Mutating a nanobody against a Pisolithus heterokaryon incompatibility domain-containing protein

The nanobody covers a mixed surface on this Pisolithus protein: a largely hydrophobic helical face, neighbouring strands, and loops rich in polar and charged side chains. All structures and binding effects here come from a structure prediction model, so they are plausible guesses rather than measurements.

Target sequence: MKLLNVEAVLDQDKGITHARPEIITELDDQTTRYAILSHRWGAEVSYEEMIGLMKMEEHEREEIRQRQGYRKIIKSCEQAMKDGYKWLWNDTCCIDKRSSSELSEAINSIFRWYRNAQVCYTYLHDLDRPTLPPR

Starting nanobody: EVQLQASGGGLVQAGGSLRLSCAASRSLRSILISGWYRQAPGKQRELVASILHTGMTYYPDSVKGRFAISRDNAENTVYLQMNSLKPEDTAVYYCNTLASSRRDFWGQGTQVTVSS

In silico complex, binder last:
Amino acid sequence: MKLLNVEAVLDQDKGITHARPEIITELDDQTTRYAILSHRWGAEVSYEEMIGLMKMEEHEREEIRQRQGYRKIIKSCEQAMKDGYKWLWNDTCCIDKRSSSELSEAINSIFRWYRNAQVCYTYLHDLDRPTLPPR
Amino acid sequence: EVQLQASGGGLVQAGGSLRLSCAASRSLRSILISGWYRQAPGKQRELVASILHTGMTYYPDSVKGRFAISRDNAENTVYLQMNSLKPEDTAVYYCNTLASSRRDFWGQGTQVTVSS
Repeated sequence: MKLLNVEAVLDQDKGITHARPEIITELDDQTTRYAILSHRWGAEVSYEEMIGLMKMEEHEREEIRQRQGYRKIIKSCEQAMKDGYKWLWNDTCCIDKRSSSELSEAINSIFRWYRNAQVCYTYLHDLDRPTLPPR
Repeated sequence: EVQLQASGGGLVQAGGSLRLSCAASRSLRSILISGWYRQAPGKQRELVASILHTGMTYYPDSVKGRFAISRDNAENTVYLQMNSLKPEDTAVYYCNTLASSRRDFWGQGTQVTVSS
């Protein structure tokens, strides 16, 4: 599964960019501790938009950063860091829907990915109180 | 104890439709994901539809465009609308719900038989 690197996403949002790891990494859901963001709010951000954000012209980048979908990702990364998670999953930006193999994997694995998550953030204004019980 | 009751199966001719229902015996707190699985004799159980608490749905290619999952929270019921049914869709269909308590709830199966 593809996972957002919480620290890399927050650094990129603050304009801190170096030869850093990619903001999205392929990891194994059975051996990785991660949070899930399961909330949809307004205009979402796709995989392609998320990975391409820093290569866009300023006006395109700013349009994406103003989307509620982008703001929820940032707030969820902040909560994940506070909760001690390095990795965050989100269905809109962690699945490359242009790839038929990734889409097929997601379809066949989505129940397991939710089951194996350490926490699920399902409500943006309650990001300090996740809905998933402890394992 | 929460119990899931699957119903709506039966015998139908190819090209026909069925609507499966999965009713919970009482309201489940903090549902994360619900889904429908099917199992034909001698085969592994396979996922045919899932619905997240956000309303997002996922389908394998074998049923995409023919099956539609939905949820009625007021009735604590998950539905599977099956259209353009094929003999290959013949199986026992099971519903499943994952709650935030990390408990999986499974319904008893309902038989769907699609004849030529």

Numbering is sequential along each chain, not by an antibody scheme, and residues belong to the binder unless marked as the target's. Each mutant is made from and compared with the baseline, the best design so far.

1. In the CDR3 loop, D104 forms a salt bridge with target R115. What does D104E do? Result: Predicted binding is improved, and the mutant becomes the baseline. Glutamate keeps the bridge and also meets target F111, probably thanks to its extra methylene, although R102 loses contact with target P133.

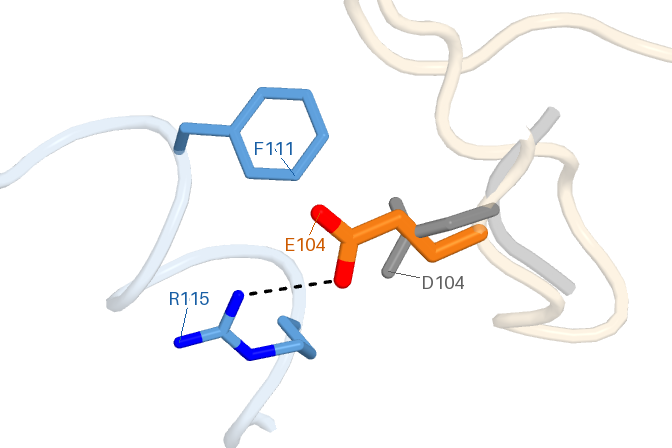
D104E beside target F111 and R115, with the old side chain gray, the new one orange and target residues blue. Dashes in these pictures mark polar contacts in a single prediction; some don't hold up in repeat predictions, and the text doesn't count them.

2. In CDR2, H53 hydrogen-bonds to target S38 and touches target T122, while T54 rests against target H39. E104 meets target F111 and R115. How does H53T+T54H+E104W fare? Result: It is predicted to bind worse and is dropped. H54 gains a hydrogen bond to target D91, but the bonds from position 53 and the salt bridge from 104 disappear, which may outweigh that gain.

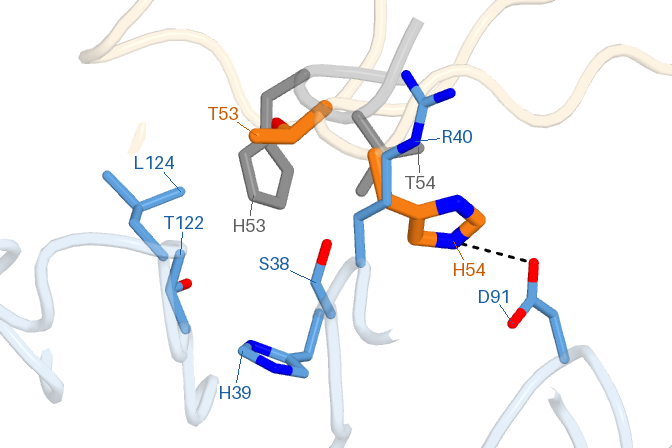
T54H and H53T near target S38, H39, R40, D91 and T122.

3. Y58 in CDR2 lies against the target's helical I107 and I110. What follows from Y58H? Result: The mutation is expected to hurt, so tyrosine stays. Histidine hydrogen-bonds to target D91 but leaves target I107, suggesting that hydrophobic coverage matters more here than a polar bond.

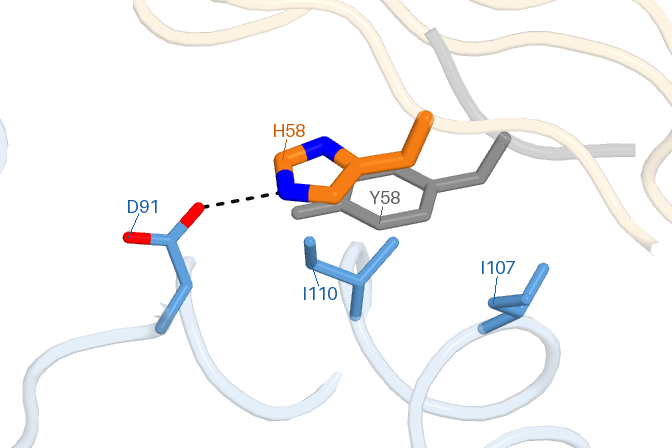
Y58H with target D91, I107 and I110.

4. What if Y58G removes that side chain from target I107 and I110 altogether? Result: Predicted binding is reduced, and the baseline stands. Glycine only grazes target I107, and CDR3 loses some contact with target F111 and R115. The helix appears to need a side chain covering it here.

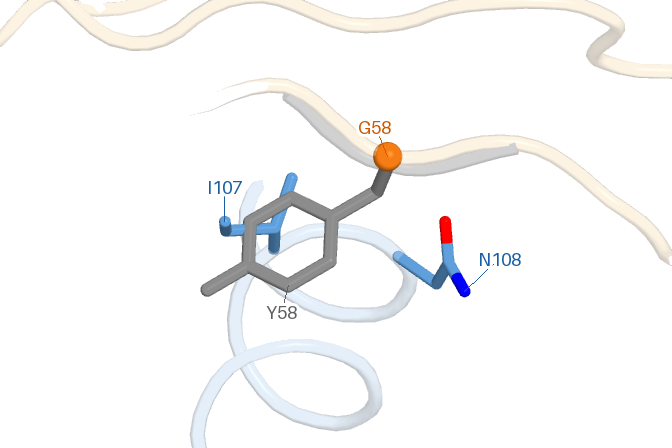
Y58G near target I107 and N108, with the old binder superimposed on the new pose.

5. L52 in CDR2 sits against target I110 and Y114. What is the effect of L52F? Result: The mutant is predicted to bind far worse and is discarded. It cannot be placed reliably on the target, so there are no contacts to interpret. The rigid ring may simply be too large for this space.

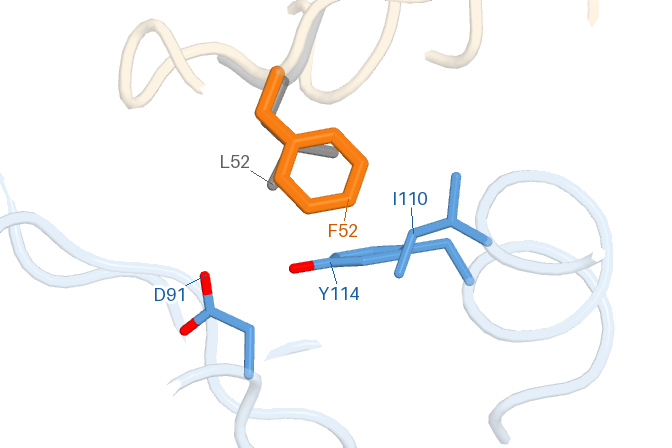
L52F with target D91, I110 and Y114.

6. R29 in CDR1 has no consistent partner on the target. Does the charge reversal R29D matter? Result: It is expected to help and joins the baseline. Aspartate also lacks a stable partner in this model, so contacts do not explain the gain, though longer-range electrostatics might.

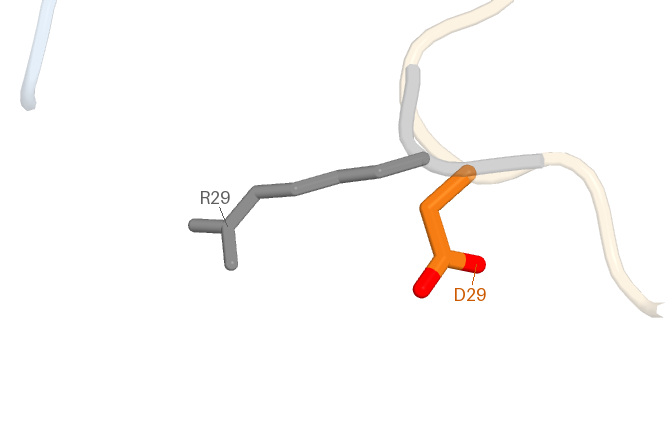
R29D, with no target residue near enough to draw.

7. In this baseline, T54 touches target H39 and R40, and Y58 covers target I107 and I110 while hydrogen-bonding to target D91. L98 in CDR3 meets target F111, Y114 and R115. What does T54S+Y58L+L98V do? Result: Predicted binding is about unchanged, and the set is not kept. S54 hydrogen-bonds to target W41 and D91, and L58 spans target A106, I107 and I110. However, V98 retains only target F111, and H53 loses its bond to the target backbone, so gains and losses may cancel.

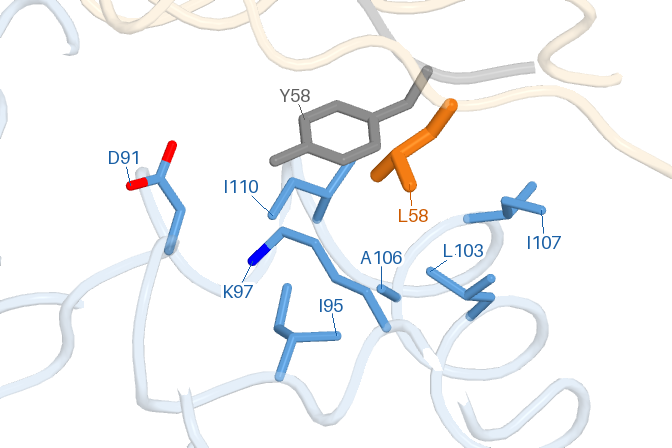
Y58L among target D91, A106, I107 and I110.

8. H53 hydrogen-bonds to the backbone of target S38 and touches target T122. How does H53L fare alone? Result: It is predicted to bind worse, so histidine remains. Leucine contacts target S38, R40 and L124, but its side chain cannot hydrogen-bond, and Y58 loses its bond to target D91 as T54 gains one. In this setting, the new contacts apparently do not repay the losses.

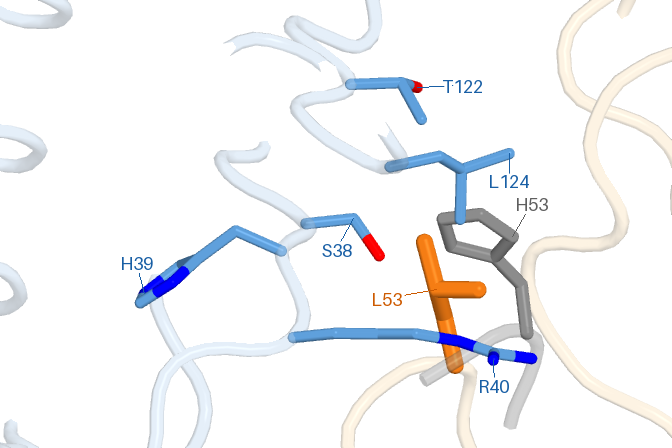
H53L near target S38, R40, T122 and L124.

9. T54 lies against target H39 and R40, Y59 in CDR2 brushes target I107, and R102 in CDR3 skims the target around A117 and P133. What comes of T54I+Y59F+R102F? Result: Predicted binding is greatly reduced, and the baseline stands. I54 and F59 keep similar contacts, and F102 settles against target V119 and P133. Elsewhere, H53 loses target S38 and L32 loses target Y114. The loops may have shifted, but no single mutation can be blamed.

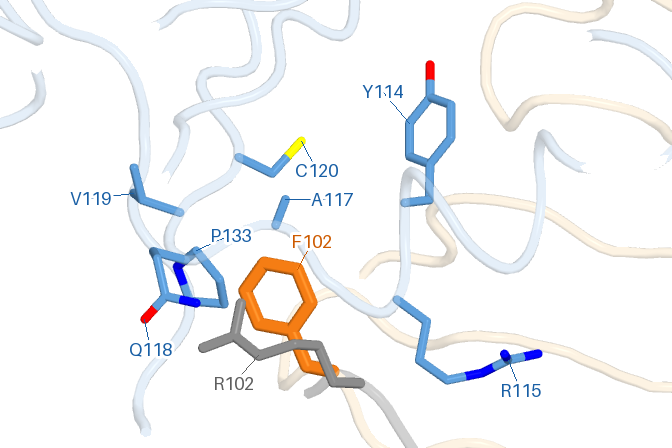
R102F near target A117, Q118, V119 and P133.

10. L52 touches target I110 and Y114, H53 bonds to the backbone of target S38, and Y58 meets target D91, I107 and I110. What happens with L52S+H53L+Y58L? Result: This mutant is predicted to bind better, and all three mutations are carried forward. S52 and the unchanged T54 now hydrogen-bond to target D91, L53 lies against target H39 and R40, and L58 covers target A106, I107 and I110. Small hydroxyl groups seem to satisfy the acid while the leucines supply nonpolar contact. Since H53L alone is expected to hurt, its effect may depend on its neighbours, and the credit belongs to the set.

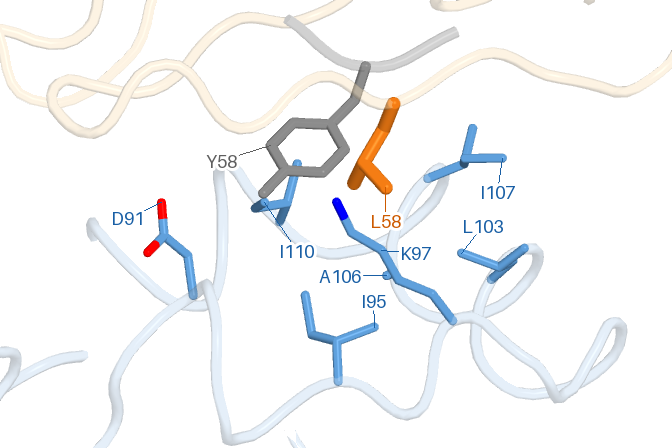
Y58L with target D91, A106, I107 and I110 nearby.

11. S101 in CDR3 makes no lasting contact with the target. What does S101Y change? Result: Predicted binding stays about the same, and serine is retained. Tyrosine lies along target T131 to P134 and hydrogen-bonds to the backbone of target L132. The contacts do not reveal why this brings no benefit.

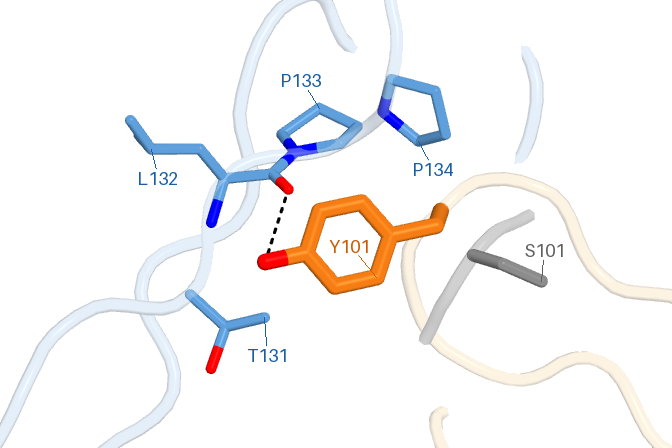
S101Y beside target T131, L132, P133 and P134.

12. T54 hydrogen-bonds to target D91, L58 covers target A106, I107 and I110, and E104 pairs with target R115. How does T54D+L58F+E104Q compare? Result: It is expected to hurt greatly and is dropped. D54 puts a negative charge near target D91, and S52 loses its bond to that residue. Q104 replaces the salt bridge with a hydrogen bond, while F58 still reaches the helix. Repulsion and lost charge pairing are plausible causes, though neither is isolated.

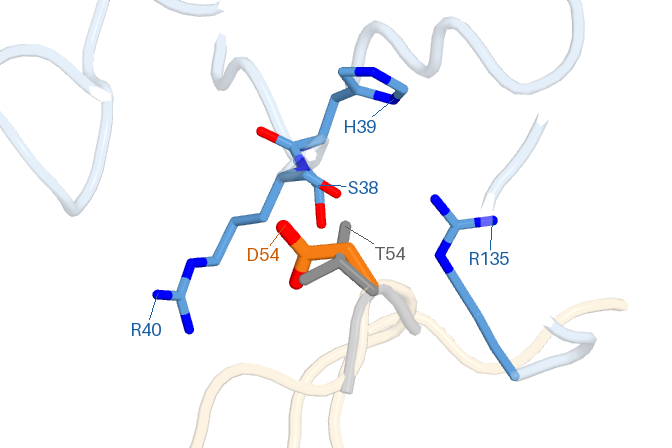
T54D near target S38, H39 and R40, with the old binder superimposed on the new pose.

13. S100 in CDR3 only brushes target L132. What is the effect of S100R? Result: Predicted binding is essentially unchanged, so the baseline stays. Arginine reaches target T122 and hydrogen-bonds to it, but the cost of restraining a long, flexible side chain may offset that.

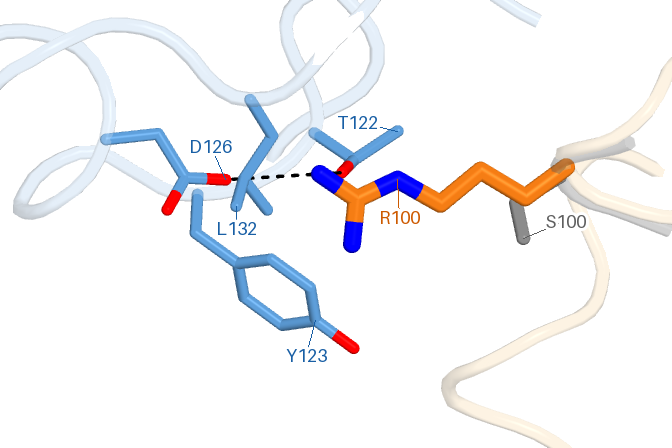
S100R with target T122, Y123, D126 and L132.

14. M56 in CDR2 rests against target D91 and K97. What does M56N do? Result: The mutant is predicted to bind about as well and is not adopted. Asparagine hydrogen-bonds to target K97 and the backbone of target D91, while L58 loses target I107. Polar gains appear to balance lost packing.

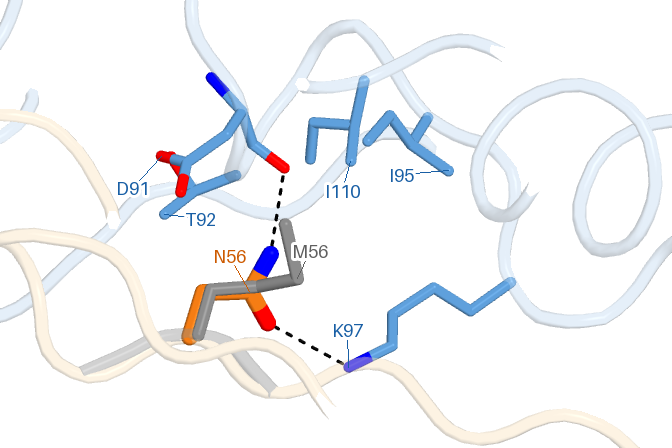
M56N near target D91, T92, I95 and K97.

15. L98 contacts target F111, Y114 and R115. How does L98V fare on its own? Result: Predicted binding is improved, and valine enters the baseline. Unlike in mutant 7, it keeps all those partners. S50 also gains contact with target F111, R102 with target A117, and E104 lies more closely against target R115. The shorter side chain may let its neighbours settle onto the target.

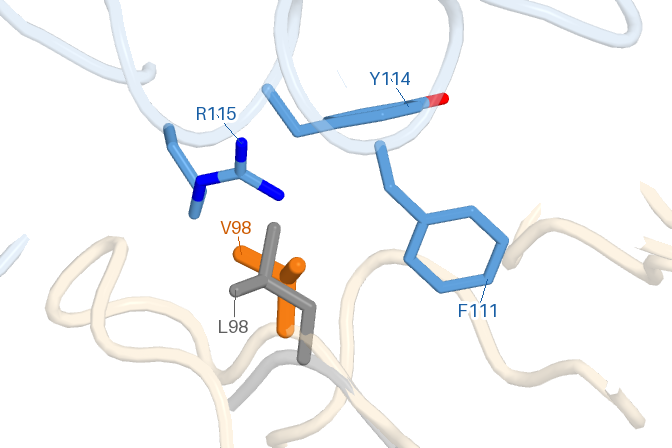
L98V with target F111, Y114 and R115.

16. V98 now sits against target F111, Y114 and R115. What follows from V98S? Result: It is expected to hurt, so valine stays. Serine reaches only target F111 and is probably too small and polar for this patch. S50 also loses target F111, and D29 loses contacts it has in this baseline, including a salt bridge with target R40.

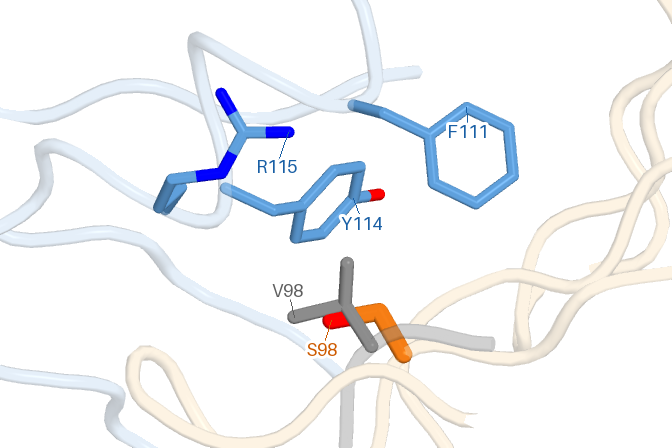
V98S with target F111, Y114 and R115.

The best design is mutant 15, carrying R29D+L52S+H53L+Y58L+L98V+D104E. It is predicted to bind far better than the starting nanobody, and its interface is modelled with confidence.

Final nanobody: EVQLQASGGGLVQAGGSLRLSCAASRSLDSILISGWYRQAPGKQRELVASISLTGMTLYPDSVKGRFAISRDNAENTVYLQMNSLKPEDTAVYYCNTVASSRREFWGQGTQVTVSS

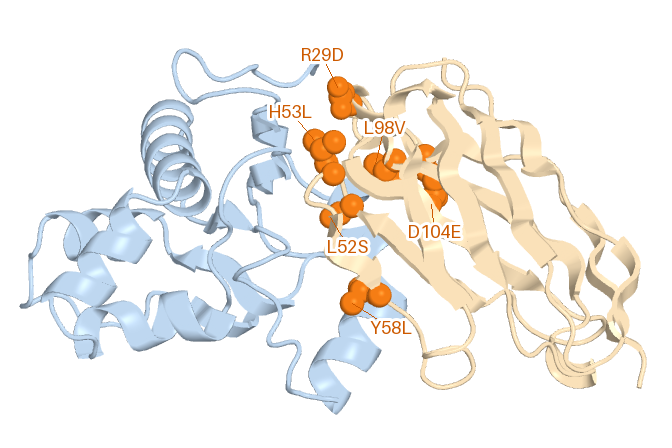
The final complex, with the target pale blue, the binder pale orange and the mutated side chains as orange spheres.

On this target, the predictions favor hydrophobic side chains of moderate size over the helical face: valine at 98 against target F111, Y114 and R115, and leucine at 58 against target A106, I107 and I110, supported by L32, I33 and the framework's Y37 and L47. In CDR2, they favor L58 as part of a set, with hydroxyls at 52 and 54 bonding to target D91 and leucine at 53 beside target H39 and R40. They also favor acids at 104 and 29, which pair with target R115 and R40 respectively in the final model.

Added contacts from 56, 100 and 101 bring no predicted gain. The predictions argue against a bulky ring at 52, glycine or histidine at 58, serine at 98, and leucine at 53 without its companion mutations. Less certainly, because the evidence comes from combined mutations, they also argue against removing the charge at 104 or placing an acid at 54 beside target D91.